A surface that mixes aromatic rings with positive charge poses two problems for a binder: the rings need close-fitting neighbours, and the charged groups need polar partners to replace any water they lose. This site on a bacterial CoA-binding domain-containing protein had both, with tyrosines and a tryptophan lying near arginine-bearing loops. The structures and changes in binding described here were all computed, not measured.

Target sequence: MEPQTEEIKQLEGSRTIAVVGFSPRPERPSHYVAKYLQEVGYRIIPVNPTLEEGLGERCYPDLESIPDQIDMVDIFRRSEFVGPVVDSAIEIGAKFVWMQDGVVDEKAAERATASGLSVVMDD

Starting nanobody: EVQLVESGGGLVQPGGSLTLSCAASGFTFRSYFMAWYRQAPGKKRELVAGIASYGIRFYMDSVKGRFTISRDNAKNSVYLQMNSLRAEDTAVYYCAAIPAGVDADGDDSDYWGQGTLVTVSS

The two are predicted to dock like this:
Amino acid sequence: MEPQTEEIKQLEGSRTIAVVGFSPRPERPSHYVAKYLQEVGYRIIPVNPTLEEGLGERCYPDLESIPDQIDMVDIFRRSEFVGPVVDSAIEIGAKFVWMQDGVVDEKAAERATASGLSVVMDD
Amino acid sequence: EVQLVESGGGLVQPGGSLTLSCAASGFTFRSYFMAWYRQAPGKKRELVAGIASYGIRFYMDSVKGRFTISRDNAKNSVYLQMNSLRAEDTAVYYCAAIPAGVDADGDDSDYWGQGTLVTVSS
Repeated sequence: MEPQTEEIKQLEGSRTIAVVGFSPRPERPSHYVAKYLQEVGYRIIPVNPTLEEGLGERCYPDLESIPDQIDMVDIFRRSEFVGPVVDSAIEIGAKFVWMQDGVVDEKAAERATASGLSVVMDD
Repeated sequence: EVQLVESGGGLVQPGGSLTLSCAASGFTFRSYFMAWYRQAPGKKRELVAGIASYGIRFYMDSVKGRFTISRDNAKNSVYLQMNSLRAEDTAVYYCAAIPAGVDADGDDSDYWGQGTLVTVSS
């Protein structure tokens, strides 16, 4: 076991995760990954400008409009959108950014790290 | 070019077992969210099981405890072990590779196999 993986879980003692790009379609990863995280005990705040609600929580159009403190920003958007999301995560005081599976965008991960956030990527 | 080739479907009696396999090529397999979906005639396609690159597995409620998804990154393959099969499990099963990190930007980047038929019948 890598100490960093277990320590990341403990450091992520994150109670509130904003899910940027949340989908209302239950068959999509941006829905059922968020649902899983909610089931294991995280509070999930969905972010999608086209939705009013998700997973029983109010859905917000952007990170800045969320009144709650956000520990982690979980991103389901392609790399050209990562920079603006990282800027918003910094502005609201988030500590971590998690980029989900797919075609890996190392440049987007580097941009997030260069902006001072701890990047959580699951290899 | 990306290919997902399913195998292992067939006719099976209720209570029986099948193992579905999906051989993948043409992309960086270990970095993709892999999933099995199914579609019965006249029904919407639904998630059966998914497995993230980081090892977390997801199941629809009706298959929990009966089905197990797994992946073998060395063989670029994903599997679905189906036990205690029921008539309502009859469907075409599709292997999918999903770039979950861009999921909000549309589903036209998903890769799909052609499907394998599972029929559960006396």

Residues are numbered sequentially along each chain, not by an antibody scheme. In the starting model, the binder's CDR1 and CDR2 loops met the target's helical residues P29, Y32, V33 and Y36 and the stretch from W98 to G102. CDR3 reached toward target R25, R28, R77 and R78.

Round 1 changed Y to F at position 54, in the binder's CDR2. For this variant, predicted binding deteriorated sharply. Y54 had rested against target W98 and D101 and made a hydrogen bond to Q100. Phenylalanine keeps the ring but lacks the hydroxyl, which suggested that this polar tip mattered. The variant could not be placed reliably on the target, so its own contacts were unknown.

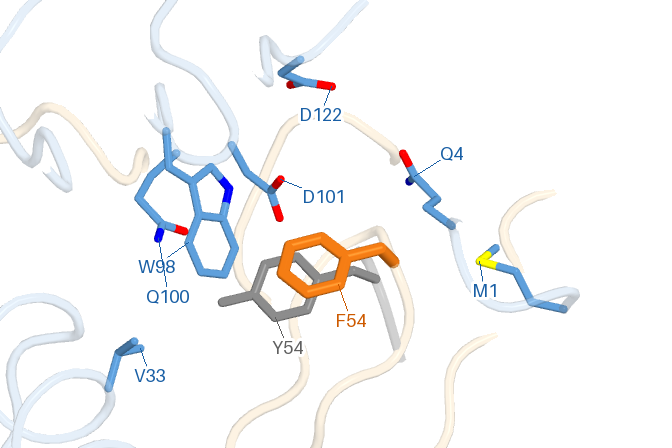
Y to F at position 54, with the old side chain in gray, the new one in orange, and target residues including W98, Q100 and D101 in blue. Throughout, dashed lines are the polar contacts of just the one model drawn; the text follows the consensus of the predictions, so the two can differ.

Round 2 tried I to T at position 56, also in CDR2: modelled binding fell far below that of the start. The isoleucine had leaned on target Y36. Threonine is shorter and more polar, and probably covered that ring less well, although no dependable structure emerged to confirm this.

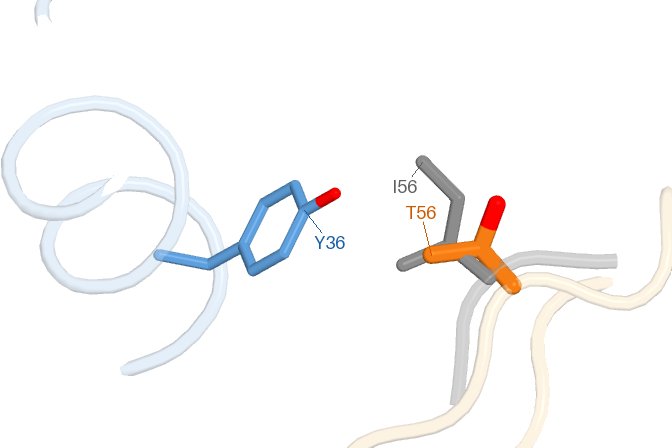
I to T at position 56, overlaid on the earlier pose beside target Y36.

In round 3, F to E at position 33, in CDR1, made predicted binding much weaker. F33 had lain against target P29 and Y32, whose rings suit an aromatic partner. The variant's placement was uncertain, but a carboxylate there would plausibly lose water without gaining a countercharge.

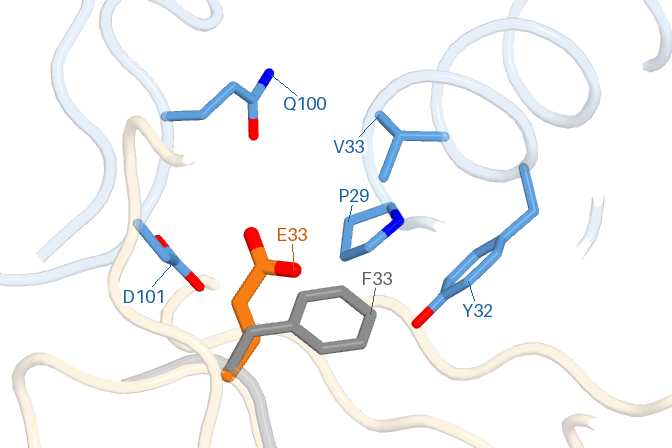
F to E at position 33, overlaid on the earlier pose near target P29, Y32 and V33.

With I to V at position 56, in round 4, computed binding suffered badly, and the model settled on no trustworthy arrangement. Valine is hydrophobic like isoleucine but one carbon smaller. Polarity alone therefore could not explain both results at this position, and the likelier common cause was too short a reach toward target Y36.

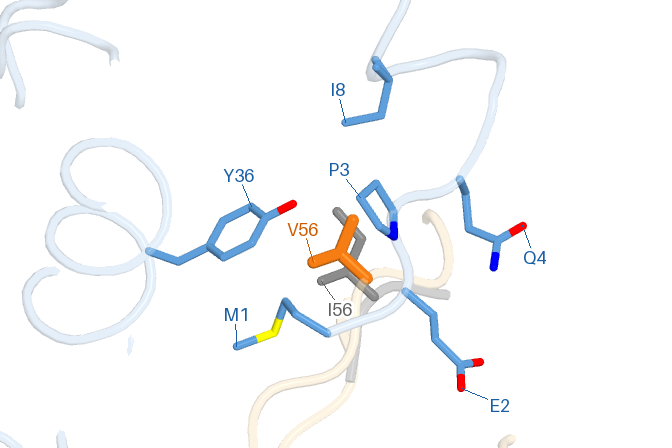
I to V at position 56, with target residues including Q4, I8 and Y36.

Round 5 changed Y to L at position 54, and binding was predicted to deteriorate. Leucine offered neither a flat ring for target W98 nor a hydroxyl for Q100, and its contacts could not be assigned. Both replacements of Y54 lacked the hydroxyl, though nothing showed why leucine cost less than phenylalanine.

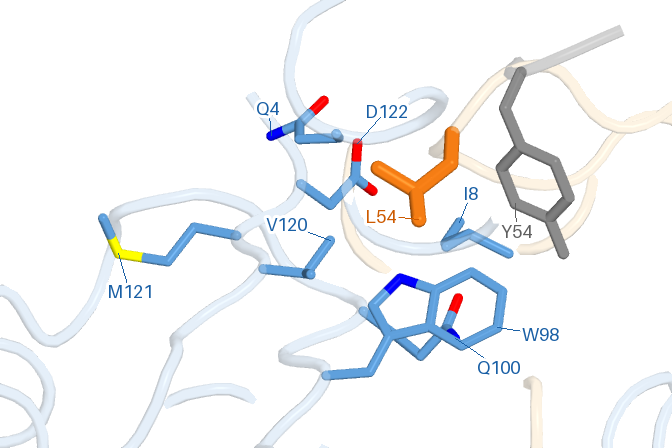
Y to L at position 54, with target residues including W98, Q100 and D122.

Round 6 tested P to S at position 99, in CDR3: expected binding dropped steeply against the start. The proline had only grazed target D101 and G102, and the variant had no reliable placement, so contacts did not explain the loss. Because proline restricts the backbone, it may have held the loop in a useful shape.

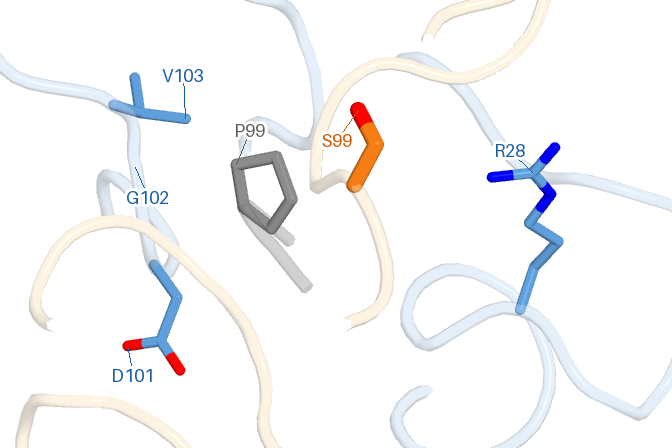
P to S at position 99, with target R28, D101, G102 and V103.

In round 7, F to L at position 58, in CDR2, made modelled binding far weaker. The phenylalanine had spanned Y32, V33 and Y36 on the target helix. Where leucine would sit was unclear, but its smaller, branched side chain probably could not replace a broad aromatic face.

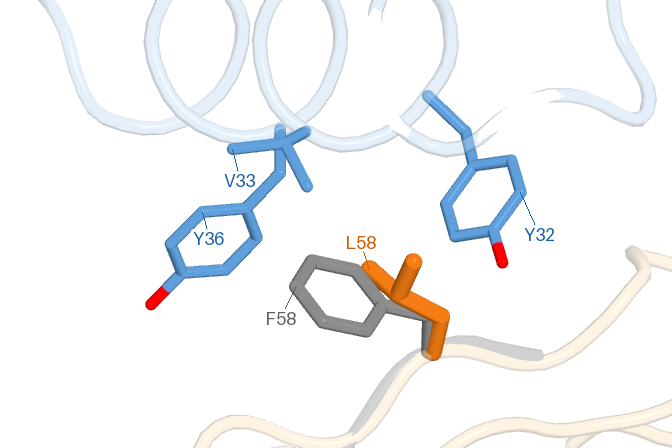
F to L at position 58, overlaid on the earlier pose beside target Y32, V33 and Y36.

With D to S at position 103, in round 8, predicted binding suffered. This CDR3 aspartate had formed a salt bridge with target R28 and hydrogen bonds to both the side chain and backbone of S30. Serine, shorter and neutral, presumably could not sustain that network, though its position was unresolved. The starting nanobody remained the best design so far.

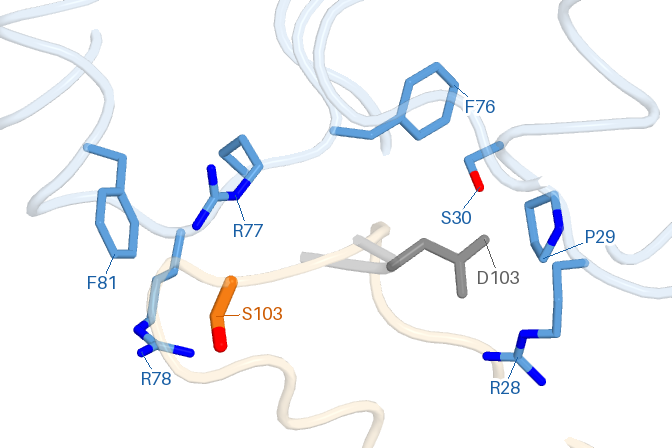
D to S at position 103, overlaid on the earlier pose near target R28, P29 and S30.

Round 9 changed V to D at position 102, in CDR3, and for this variant computed binding improved. Like the valine, the aspartate lay against target R78, with no salt bridge. Elsewhere, binder F33 gained contact with target V33, and binder G101 made a backbone hydrogen bond with R78. A polar residue may simply have suited this charged neighbourhood better. The mutation was carried forward.

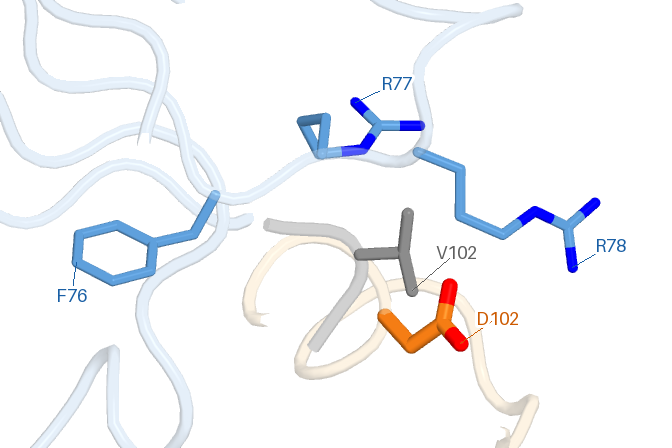
V to D at position 102, with target F76, R77 and R78.

Round 10 tried G to D at position 101, next door in CDR3: predicted binding deteriorated relative to the best design so far. The new side chain touched target R77 and R78, but binder D103 lost its salt bridge to R28 and its hydrogen bond to the S30 backbone. Adding an acid near arginines apparently did not repay the disturbance to the loop, and the mutation was dropped.

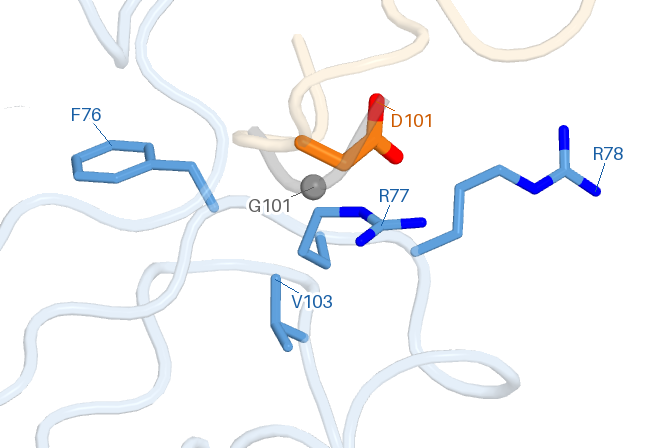
G to D at binder position 101, with target F76, R77, R78 and V103.

In round 11, D to S at position 102 left modelled binding about the same. Serine gave up the contact with target R78 and only brushed F76, while binder D103 no longer rested on target S30. This suggested that the gain in round 9 owed more to replacing valine with something polar than to negative charge. D102 stayed.

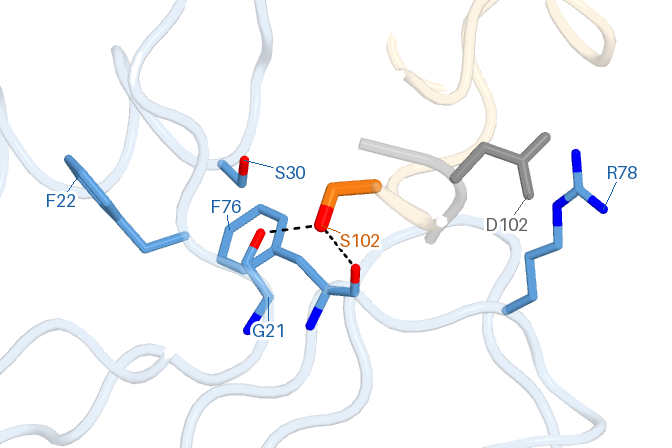
D to S at position 102, with target residues including S30, F76 and R78.

With G to F at position 101, in round 12, expected binding improved. Where glycine had offered only a backbone hydrogen bond, the ring settled against target R77 and R78, and arginines are often good partners for aromatic faces. Binder D102 also gained a hydrogen bond to target S23. In exchange, binder A100 lost its backbone bond to target D101, and binder D103 its salt bridge to R28. That bridge had also broken in round 10, so its loss alone did not decide the outcome. F101 joined D102 in the best design so far.

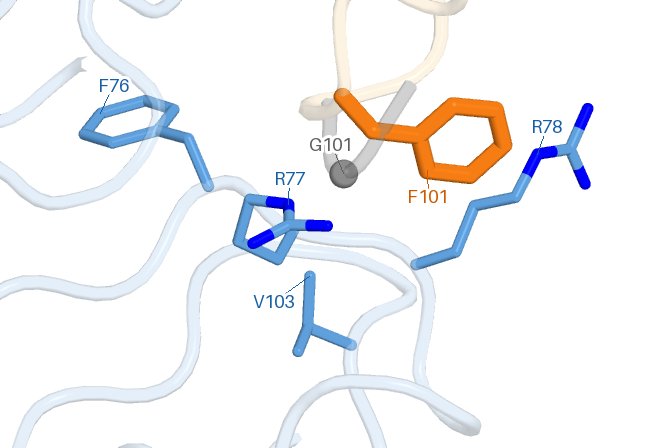
G to F at position 101, with target F76, R77, R78 and V103.

Round 13 changed D to Y at position 110, late in CDR3, and binding was predicted to improve. A salt bridge to target R28 became a hydrogen bond to the same residue. Binder S31 also regained a backbone hydrogen bond with target G102, and binder F58 picked up target E27. Tyrosine may have satisfied the arginine while letting the other loops seat better. This mutation was kept too.

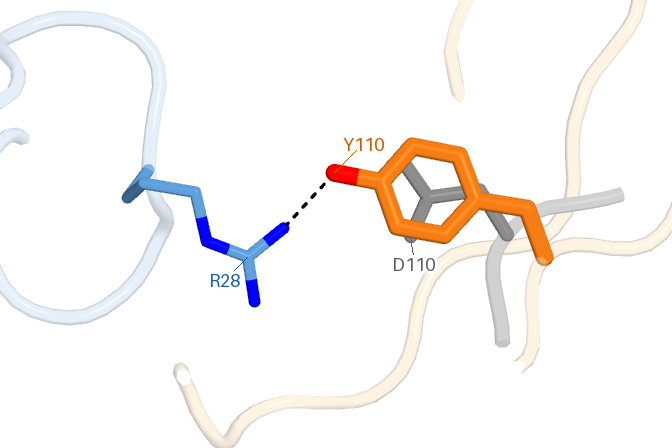
D to Y at position 110, with target R28.

Round 14 tested F to L at position 101: computed binding fell below that of the best design so far. F101 had touched target R77 and R78 and, in that design, hydrogen-bonded to R28 through its backbone. Leucine kept only the R78 contact. Binder D102 left target S23 and R28 for a salt bridge with R77, which seemingly did not compensate. F101 was retained.

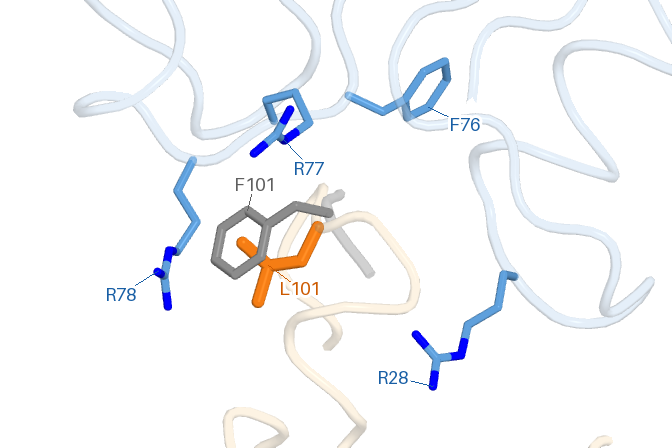
F to L at position 101, with target R28, F76, R77 and R78.

In round 15, F to S at position 101 made little difference to predicted binding. Serine still touched both target R77 and R78, although the backbone bond to R28 was lost, as were the links from binder S31 to target G102 and from binder D103 to R78. An aromatic ring was thus apparently not essential, and size alone could not explain the results here. The mutation was not adopted.

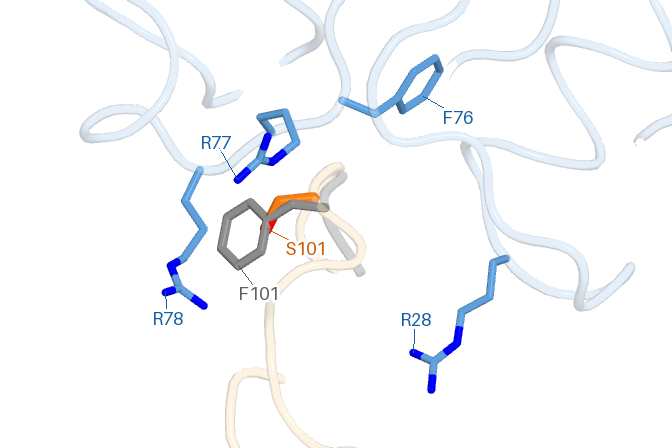
F to S at position 101, with target R28, F76, R77 and R78.

The best design overall came from round 13 and combined V to D at position 102, G to F at position 101 and D to Y at position 110. Its predicted binding was far better than that of the start, with moderate confidence in the modelled interface.

Final sequence: EVQLVESGGGLVQPGGSLTLSCAASGFTFRSYFMAWYRQAPGKKRELVAGIASYGIRFYMDSVKGRFTISRDNAKNSVYLQMNSLRAEDTAVYYCAAIPAFDDADGDDSYYWGQGTLVTVSS

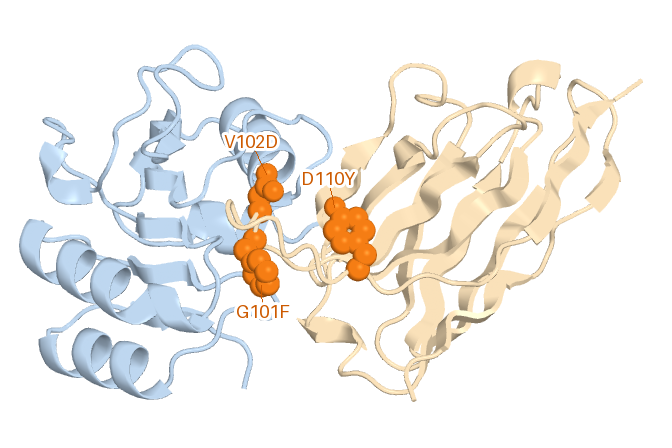
The whole final complex, with the target in pale blue, the binder in pale orange, and side chains that differ from the start as orange spheres.

For this target, the predictions favored large, closely fitting side chains against the helix and its neighbours: binder F33 on target P29 and V33, I56 on Y32, V33 and Y36, and F58 on P26, E27 and Y32. They also favored tyrosine at binder position 54, for target W98 and Q100, and proline at 99, perhaps for loop shape. Facing the arginines, they preferred a small polar residue at binder position 102, phenylalanine or serine at 101, and tyrosine at 110. Aspartate was preferred at 103, although it was tested only while paired with target R28 and ended up paired with R78. The changes to avoid were smaller side chains at 54, 56 or 58, serine at 99 or 103, an acid at 33, and leucine or aspartate at 101. Despite the target's arginines, the models rewarded fit and well-placed polar groups more consistently than added negative charge.